# Shaping a minibinder for a Fur family nickel uptake regulator

An arginine projects from a helix of the target, a Fur family nickel uptake regulator from Actinomycetes. A tyrosine sits beside it, acidic residues follow along the helix, and a nearby strand and loop carry histidines. The binder facing this site is an 82-residue miniprotein.

Target sequence: METRPAPEATAEPADGGPSALRRTLHQRGLRMTPQRQLVLDAVRDLGHATPEQICTRVQSAAPAVNITTVYRTLDLLERIGLVRHTHLGHGAPTYSEQEHQHVHLVCHSCGKVTESPTDLMDGLAARLLAESDFVLDPSHVALSGRCRGCRDEEEEQS

Starting binder: QQYLDDEEDEEDEEDAELLRRYFYKLLRLIREFANASGGGVGSHYRREHLIYEIQDYYRRFYYIYRDLQQRRRRRRRRRRRQ

This is the structural model for those sequences.
């Protein structure tokens, strides 16, 4: 019980590797199961996915897994910091790895969504903090604009 | 048979705890939604976020509740046949 202390228990980013999942679960007295690993792997492989998309991916390897098991597992993984969900529009939330977050660029002409890394916002975040004392959450940012295709079409028309 | 009933009892207790946690989360979200009903821009963004969170936790609640009820019905039928 008073064994070697967990080295950086709460400060460590839970980046989702197999050994990180095992270590984090072990620290909480939880067991690694094949279903839990399959769900985490599906989140990684899909990058950004709804529980239904994750369930479909997991079922290709373990057909007996149902949507309820996926929700239970995503809840667990989110509570231990390995995944996070976001609501970027209507419908079910999308899940991604905690450290794999994106800014969404939405074309208001055609609706195309492009994902960019959150460090795109680093300069803006620094200015917001310095000038407005506001901490930006870049994982909850969607930027509206026009994609190249729509701009090219409008330039041809004008 | 008996080991199946024991495992289902443990699942029922875990699901009941999860349902309680989701229920109180939903109550908090609904209260926050009501408190955010002012007309300002900040209130609009907060309300939209809360709607999606409420929908998400309601869906989680529904799926867990459904599975719990189905397990209870199946276990009750098995016990009556014995």

All structures and binding effects described here are computed, not measured at the bench. Each variant makes its swaps in the parent, the best binder so far, and only a variant that improves on the parent is carried forward.

## Charges along the target helix

Q: Binder Arg21 forms a salt bridge with target Asp75 and lies against target Arg79. Binder Arg60 pairs with the target's Asp75 and Glu78, rests on its Tyr71 and hydrogen-bonds to its Tyr95. What follows from swapping arginine 21 to asparagine and arginine 60 to glutamine?

A: The variant is predicted to bind more weakly, with no reliable placement on the target. Removing positive charge beside acidic residues is a likely cause, though neither swap is tested alone.

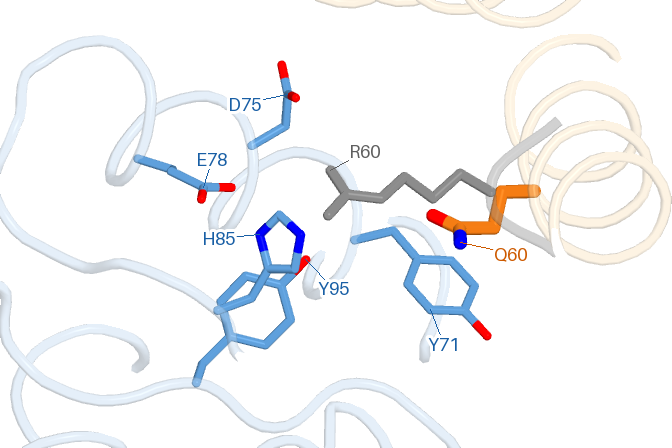
Arginine 60 to glutamine, with the old side chain gray, the new one orange, and target Tyr71, Asp75, Glu78 and Tyr95 blue. These views use one predicted model apiece and draw its polar contacts as dashes; some don't hold up in repeat predictions, and the text doesn't count them.

Q: Binder Glu11, in the first helix, has no lasting contact with the target. What does glutamate 11 to glutamine do?

A: Tighter binding is predicted, and this variant becomes the parent. Gln11 only grazes target Arg72, so contacts do little to explain the gain.

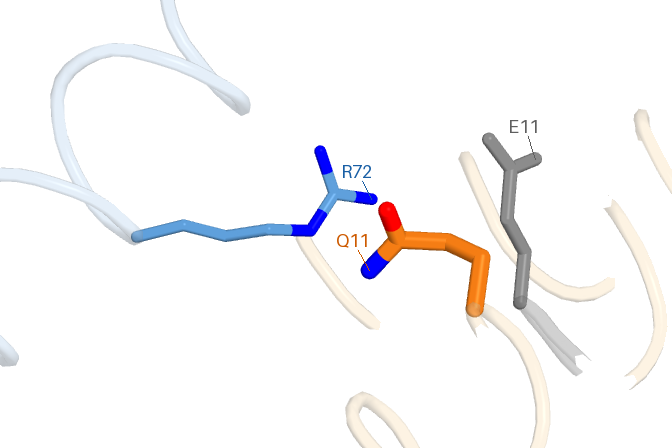
Glutamate 11 to glutamine, with target Arg72.

Q: In this parent, binder Arg60 reaches from the second helix to lie on target Tyr71 and hydrogen-bond to target Tyr95. How does arginine 60 to asparagine fare?

A: It is predicted to bind more weakly, and its position becomes uncertain. Asparagine is probably too short to reach those tyrosines, and it lacks a charge to complement the nearby acids.

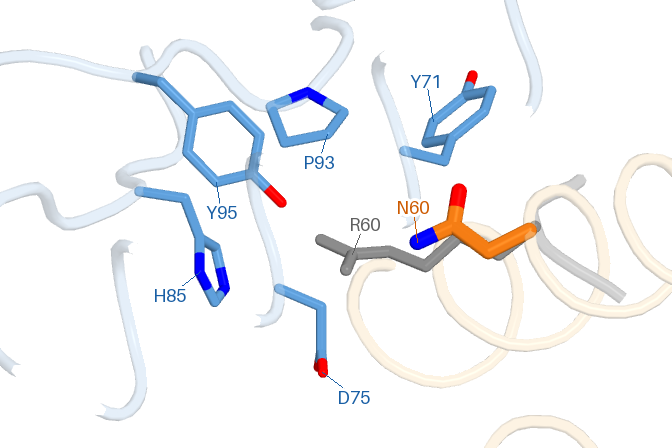
Arginine 60 to asparagine, with target Tyr71, Asp75 and Tyr95.

Q: Binder Asp15 forms a salt bridge with target Arg72, while binder Arg59 brushes target Tyr71 and Ala92. What about aspartate 15 to asparagine with arginine 59 to lysine?

A: Predicted binding weakens, and no dependable pose emerges. Lysine keeps its position's charge while asparagine does not, so the salt bridge is the likelier explanation, although the swaps are not separated.

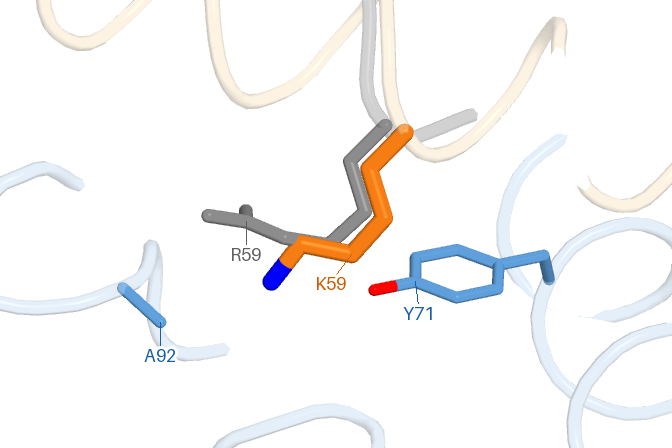
Arginine 59 to lysine, with target Tyr71 and Ala92.

Q: Binder Gln11 grazes target Arg72, and binder Tyr22 leans on target Asp75 and hydrogen-bonds to it. What comes of glutamine 11 to glutamate plus tyrosine 22 to asparagine?

A: This variant is predicted to bind more weakly, without a settled pose. Undoing the earlier swap at position 11 could be enough to explain that, leaving the effect of Asn22 unclear.

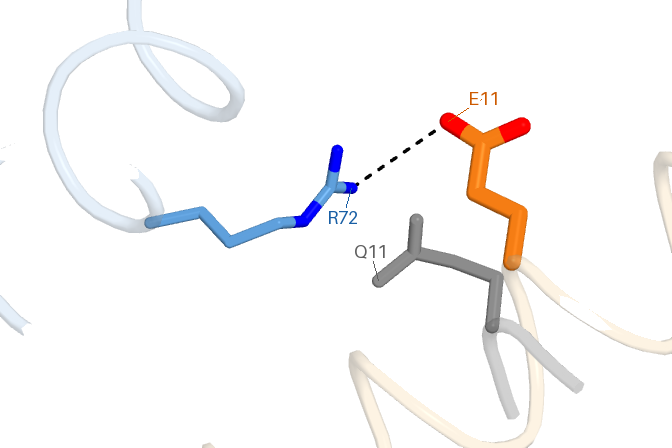
Glutamine 11 to glutamate, with target Arg72.

Q: Binder Arg21 pairs with target Asp75 but also lies against the like charge of target Arg79. What happens with arginine 21 to glutamine?

A: Weaker binding is predicted, and the binder cannot be placed reliably. The attraction to Asp75 may outweigh any repulsion from Arg79 in this parent.

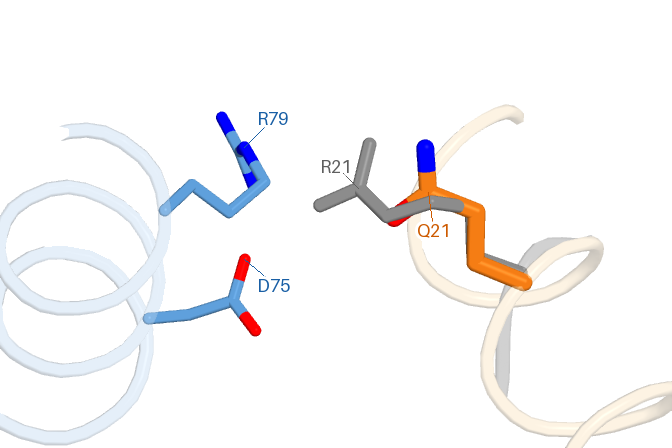
Arginine 21 to glutamine, with target Asp75 and Arg79.

Q: Binder Leu18 lightly touches target Arg72 and Asp75. What is the effect of leucine 18 to phenylalanine?

A: The swap is predicted to weaken binding and leaves the pose in doubt. A rigid, larger ring may crowd the neighbouring salt bridges.

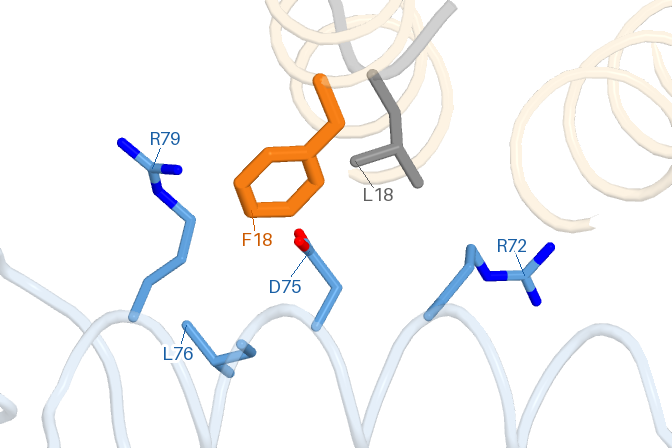
Leucine 18 to phenylalanine, with target Arg72, Asp75, Leu76 and Arg79.

Q: Binder Leu18 skims target Arg72 and Asp75, as binder Arg59 does target Tyr71 and Ala92. How about leucine 18 to glycine with arginine 59 to tyrosine?

A: The pair is predicted to bind more weakly, with no trustworthy contacts to inspect. Glycine may loosen the first helix, or tyrosine may fit poorly at position 59.

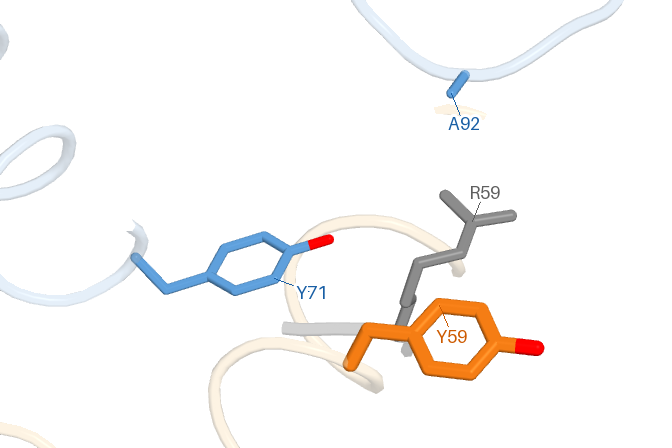
Arginine 59 to tyrosine, with target Tyr71 and Ala92.

## The histidine patch and target Arg72

Q: Binder Arg46 makes no steady contact. Binder Tyr52 lies along the target loop at His87, Gly89 and His90, hydrogen-bonding to the last. What do arginine 46 to leucine and tyrosine 52 to leucine bring?

A: The variant is predicted to bind more tightly, and both swaps enter the parent. Leu52 rests on target His87 alone, binder Glu53 gains a hydrogen bond to that histidine, and binder Tyr63 meets target Thr68. The smaller leucine may let the second helix seat better, though Leu46 could also contribute.

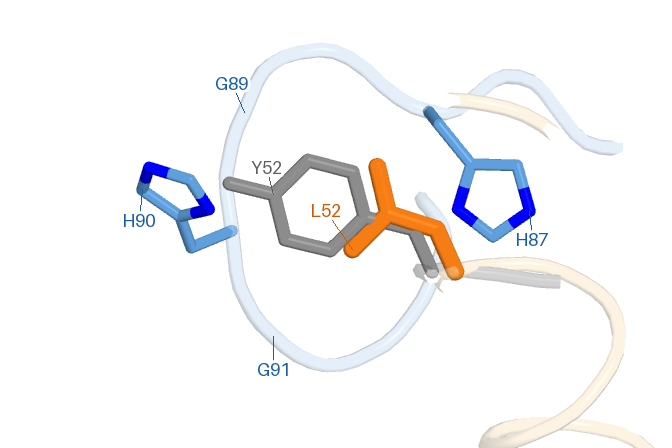
Tyrosine 52 to leucine, with target His87, Gly89 and His90.

Q: Binder Asp15 still holds its salt bridge with target Arg72. What does aspartate 15 to tyrosine do?

A: Predicted binding is much weaker, and the pose becomes unreliable. A bulky neutral ring cannot replace the charge pair, which suggests, in line with the asparagine variant, that an acid matters here.

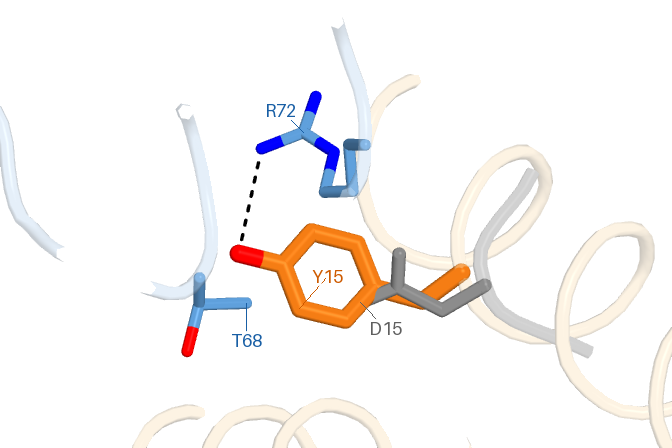
Aspartate 15 to tyrosine, with target Thr68 and Arg72.

Q: Binder Glu53 hydrogen-bonds to target His85 and His87 and lies against the latter, while binder Arg59 brushes target Tyr71. What follows from glutamate 53 to serine with arginine 59 to tyrosine?

A: This variant is predicted to bind far more weakly, with no clear placement. Serine is probably too short to span the histidines. However, Tyr59 also appeared in an earlier setback and may share the blame.

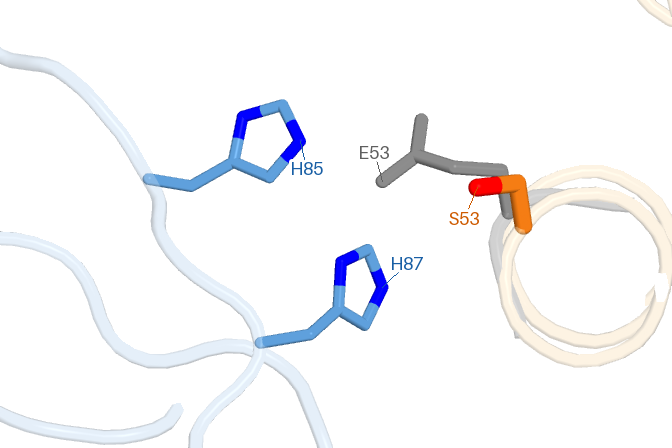
Glutamate 53 to serine, with target His85 and His87.

Q: Binder Leu52 and Glu53 both rest on target His87, and the glutamate hydrogen-bonds to it and to target His85. How do leucine 52 to asparagine and glutamate 53 to aspartate fare?

A: Together they weaken predicted binding. Asn52 hydrogen-bonds to the backbone of target His90, Asp53 bonds only to target His87, and binder Tyr22 no longer leans on target Asp75. Since charge is preserved, shorter reach or poorer packing is the likely cost.

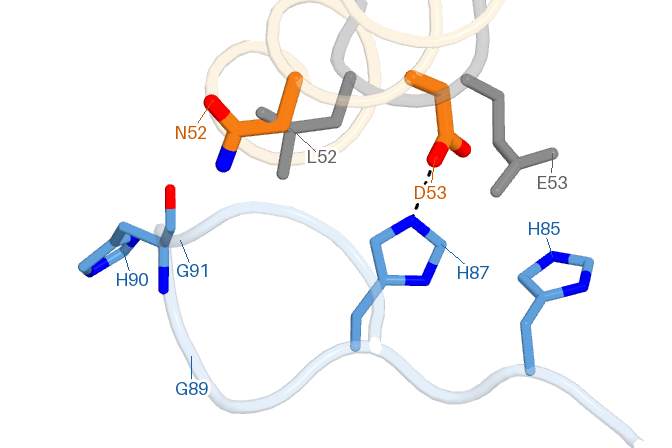
Leucine 52 to asparagine and glutamate 53 to aspartate, with target His85, His87 and His90.

Q: Binder His49 only just reaches target His87. What happens with histidine 49 to tyrosine?

A: It is predicted to bind more tightly and becomes the parent. Tyr49 sits against target His87, probably giving that ring more surface to rest on. Elsewhere, binder Arg60 regains its salt bridge with target Asp75, while binder Leu18 loses its packing there.

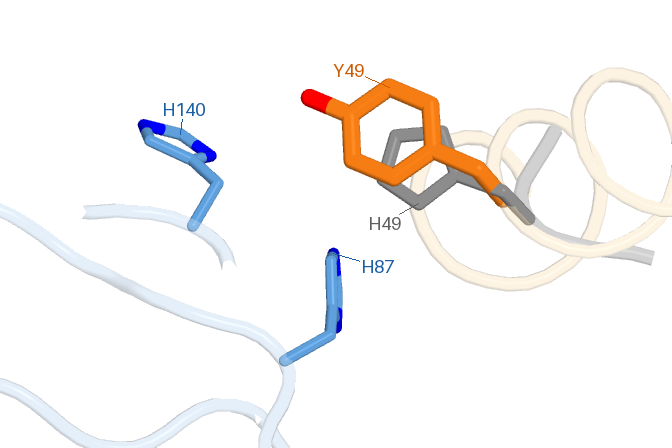
Histidine 49 to tyrosine, with target His87 and His140.

## Along the binder's second helix

Q: Neither Val41 nor Tyr45 of the binder touches the target consistently. What do valine 41 to alanine and tyrosine 45 to alanine change?

A: Predicted binding is about the same, so the parent stays. The alanines make no steady contact either, as expected for positions outside the interface.

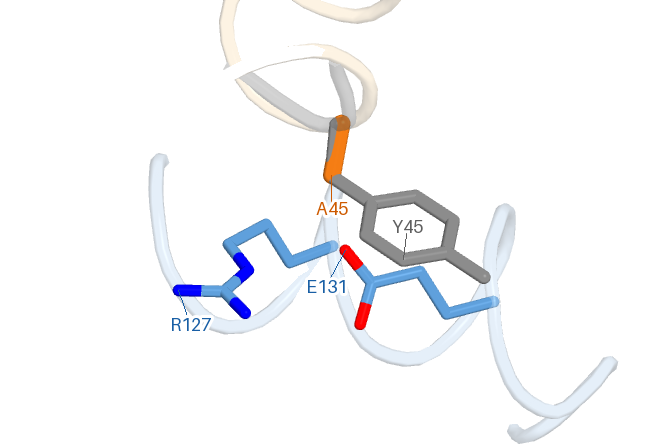
Tyrosine 45 to alanine, with the old binder laid onto the new pose and target Arg127 and Glu131 drawn.

Q: Binder Tyr22 leans on and hydrogen-bonds to target Asp75, and binder Tyr63 covers target Ile67 and Tyr71. What about tyrosine 22 to histidine with tyrosine 63 to histidine?

A: Far weaker binding is predicted, and the pose is unresolved. A polar histidine may suit the nonpolar surface of Ile67 and Tyr71 poorly, but either swap could be responsible.

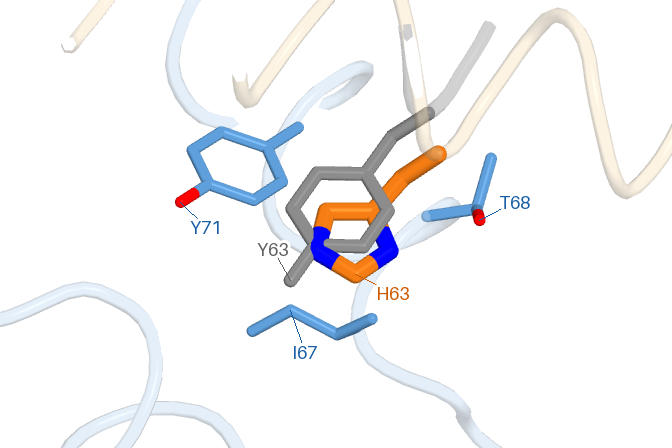
Tyrosine 63 to histidine, with target Ile67, Thr68 and Tyr71.

Q: Binder Tyr22 has those same contacts with target Asp75, and binder Asp56 sits against target Pro93. What results from tyrosine 22 to leucine and aspartate 56 to valine?

A: The variant is predicted to bind more tightly and takes over as parent. Val56 nestles against target His85 and Pro93, while Leu22 merely grazes target Asp75. Binder Tyr57 and Arg60 gain packing against target His85 and Asp75 respectively, as binder Glu53 and Ile64 lose theirs against target His87 and Arg72. Valine plausibly suits the ring surfaces better than a charged aspartate, though its share is not isolated.

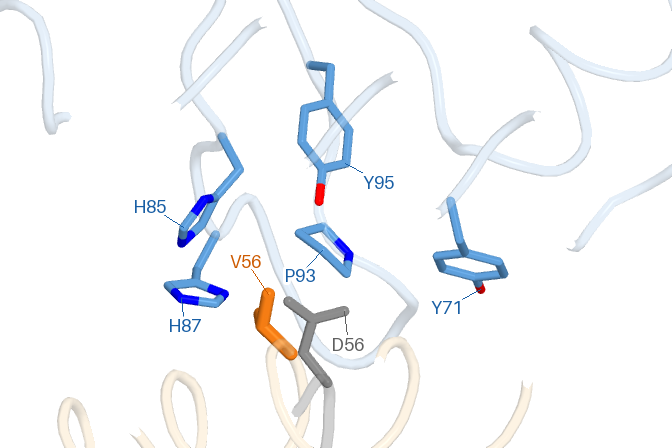
Aspartate 56 to valine, with target His85, Pro93 and Tyr95.

Q: Binder Tyr45 has no regular target partner in this parent. What does tyrosine 45 to alanine do alone?

A: Predicted binding is essentially unchanged, and the swap is not kept. Ala45 also lacks a steady partner, so the ring seems dispensable.

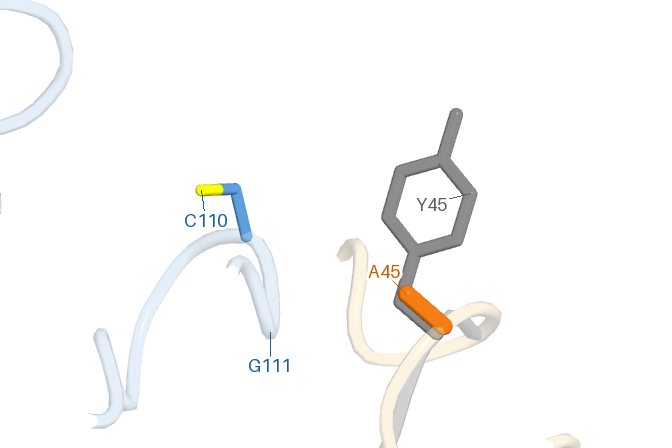
Tyrosine 45 to alanine, with the old binder laid onto the new pose and target Cys110 and Gly111 drawn.

Q: Binder Tyr63 now lies across target Ile67, Thr68 and Tyr71. How does tyrosine 63 to valine fare?

A: It is predicted to bind about as tightly, and the parent keeps tyrosine. Val63 still meets target Thr68 and Tyr71, and binder Arg59 gains a hydrogen bond to the latter. A smaller nonpolar side chain appears sufficient, perhaps helped by that bond.

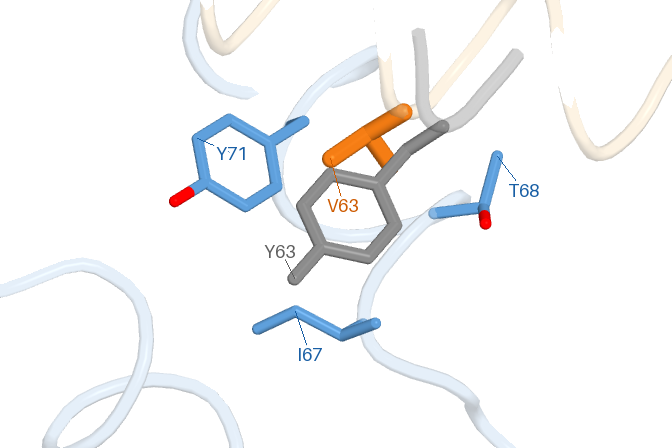
Tyrosine 63 to valine, with target Ile67, Thr68 and Tyr71.

## The whole interface

The best design combines glutamate 11 to glutamine, tyrosine 22 to leucine, arginine 46 to leucine, histidine 49 to tyrosine, tyrosine 52 to leucine and aspartate 56 to valine. It is predicted to bind far more tightly than the starting binder, with a confidently modelled interface.

Final binder: QQYLDDEEDEQDEEDAELLRRLFYKLLRLIREFANASGGGVGSHYLREYLILEIQVYYRRFYYIYRDLQQRRRRRRRRRRRQ

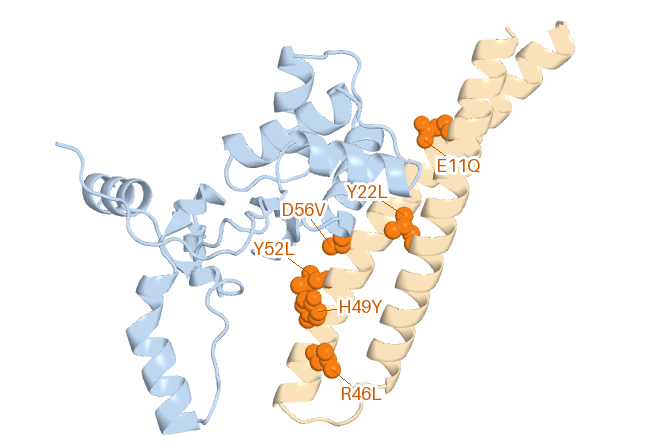
The final complex, with the target pale blue, the binder pale orange, and side chains that differ from the start as orange spheres.

Along the target helix, the predictions favor complementary charges. Binder Asp15 pairs with target Arg72, as does binder Asp67, which is not varied. The long binder Arg60 reaches target Asp75, Glu78 and Tyr95. Arginine is also favored at binder position 21, although its salt bridge is absent from the final model. Position 63 offers nonpolar surface to target Thr68 and Tyr71, through either tyrosine or valine.

Around target His85, His87 and Pro93, the predictions favor close packing beside a long acid: tyrosine at binder position 49, leucine at 52, valine at 56 and glutamate at 53. Only position 49 is tested alone.

They argue against removing the binder's charge at 15, putting shorter neutral residues at 21 or 60, and placing phenylalanine at 18. Less certainly, because the swaps come in pairs, they also disfavor a shorter side chain at 53, tyrosine at 59 and histidine at 22 or 63.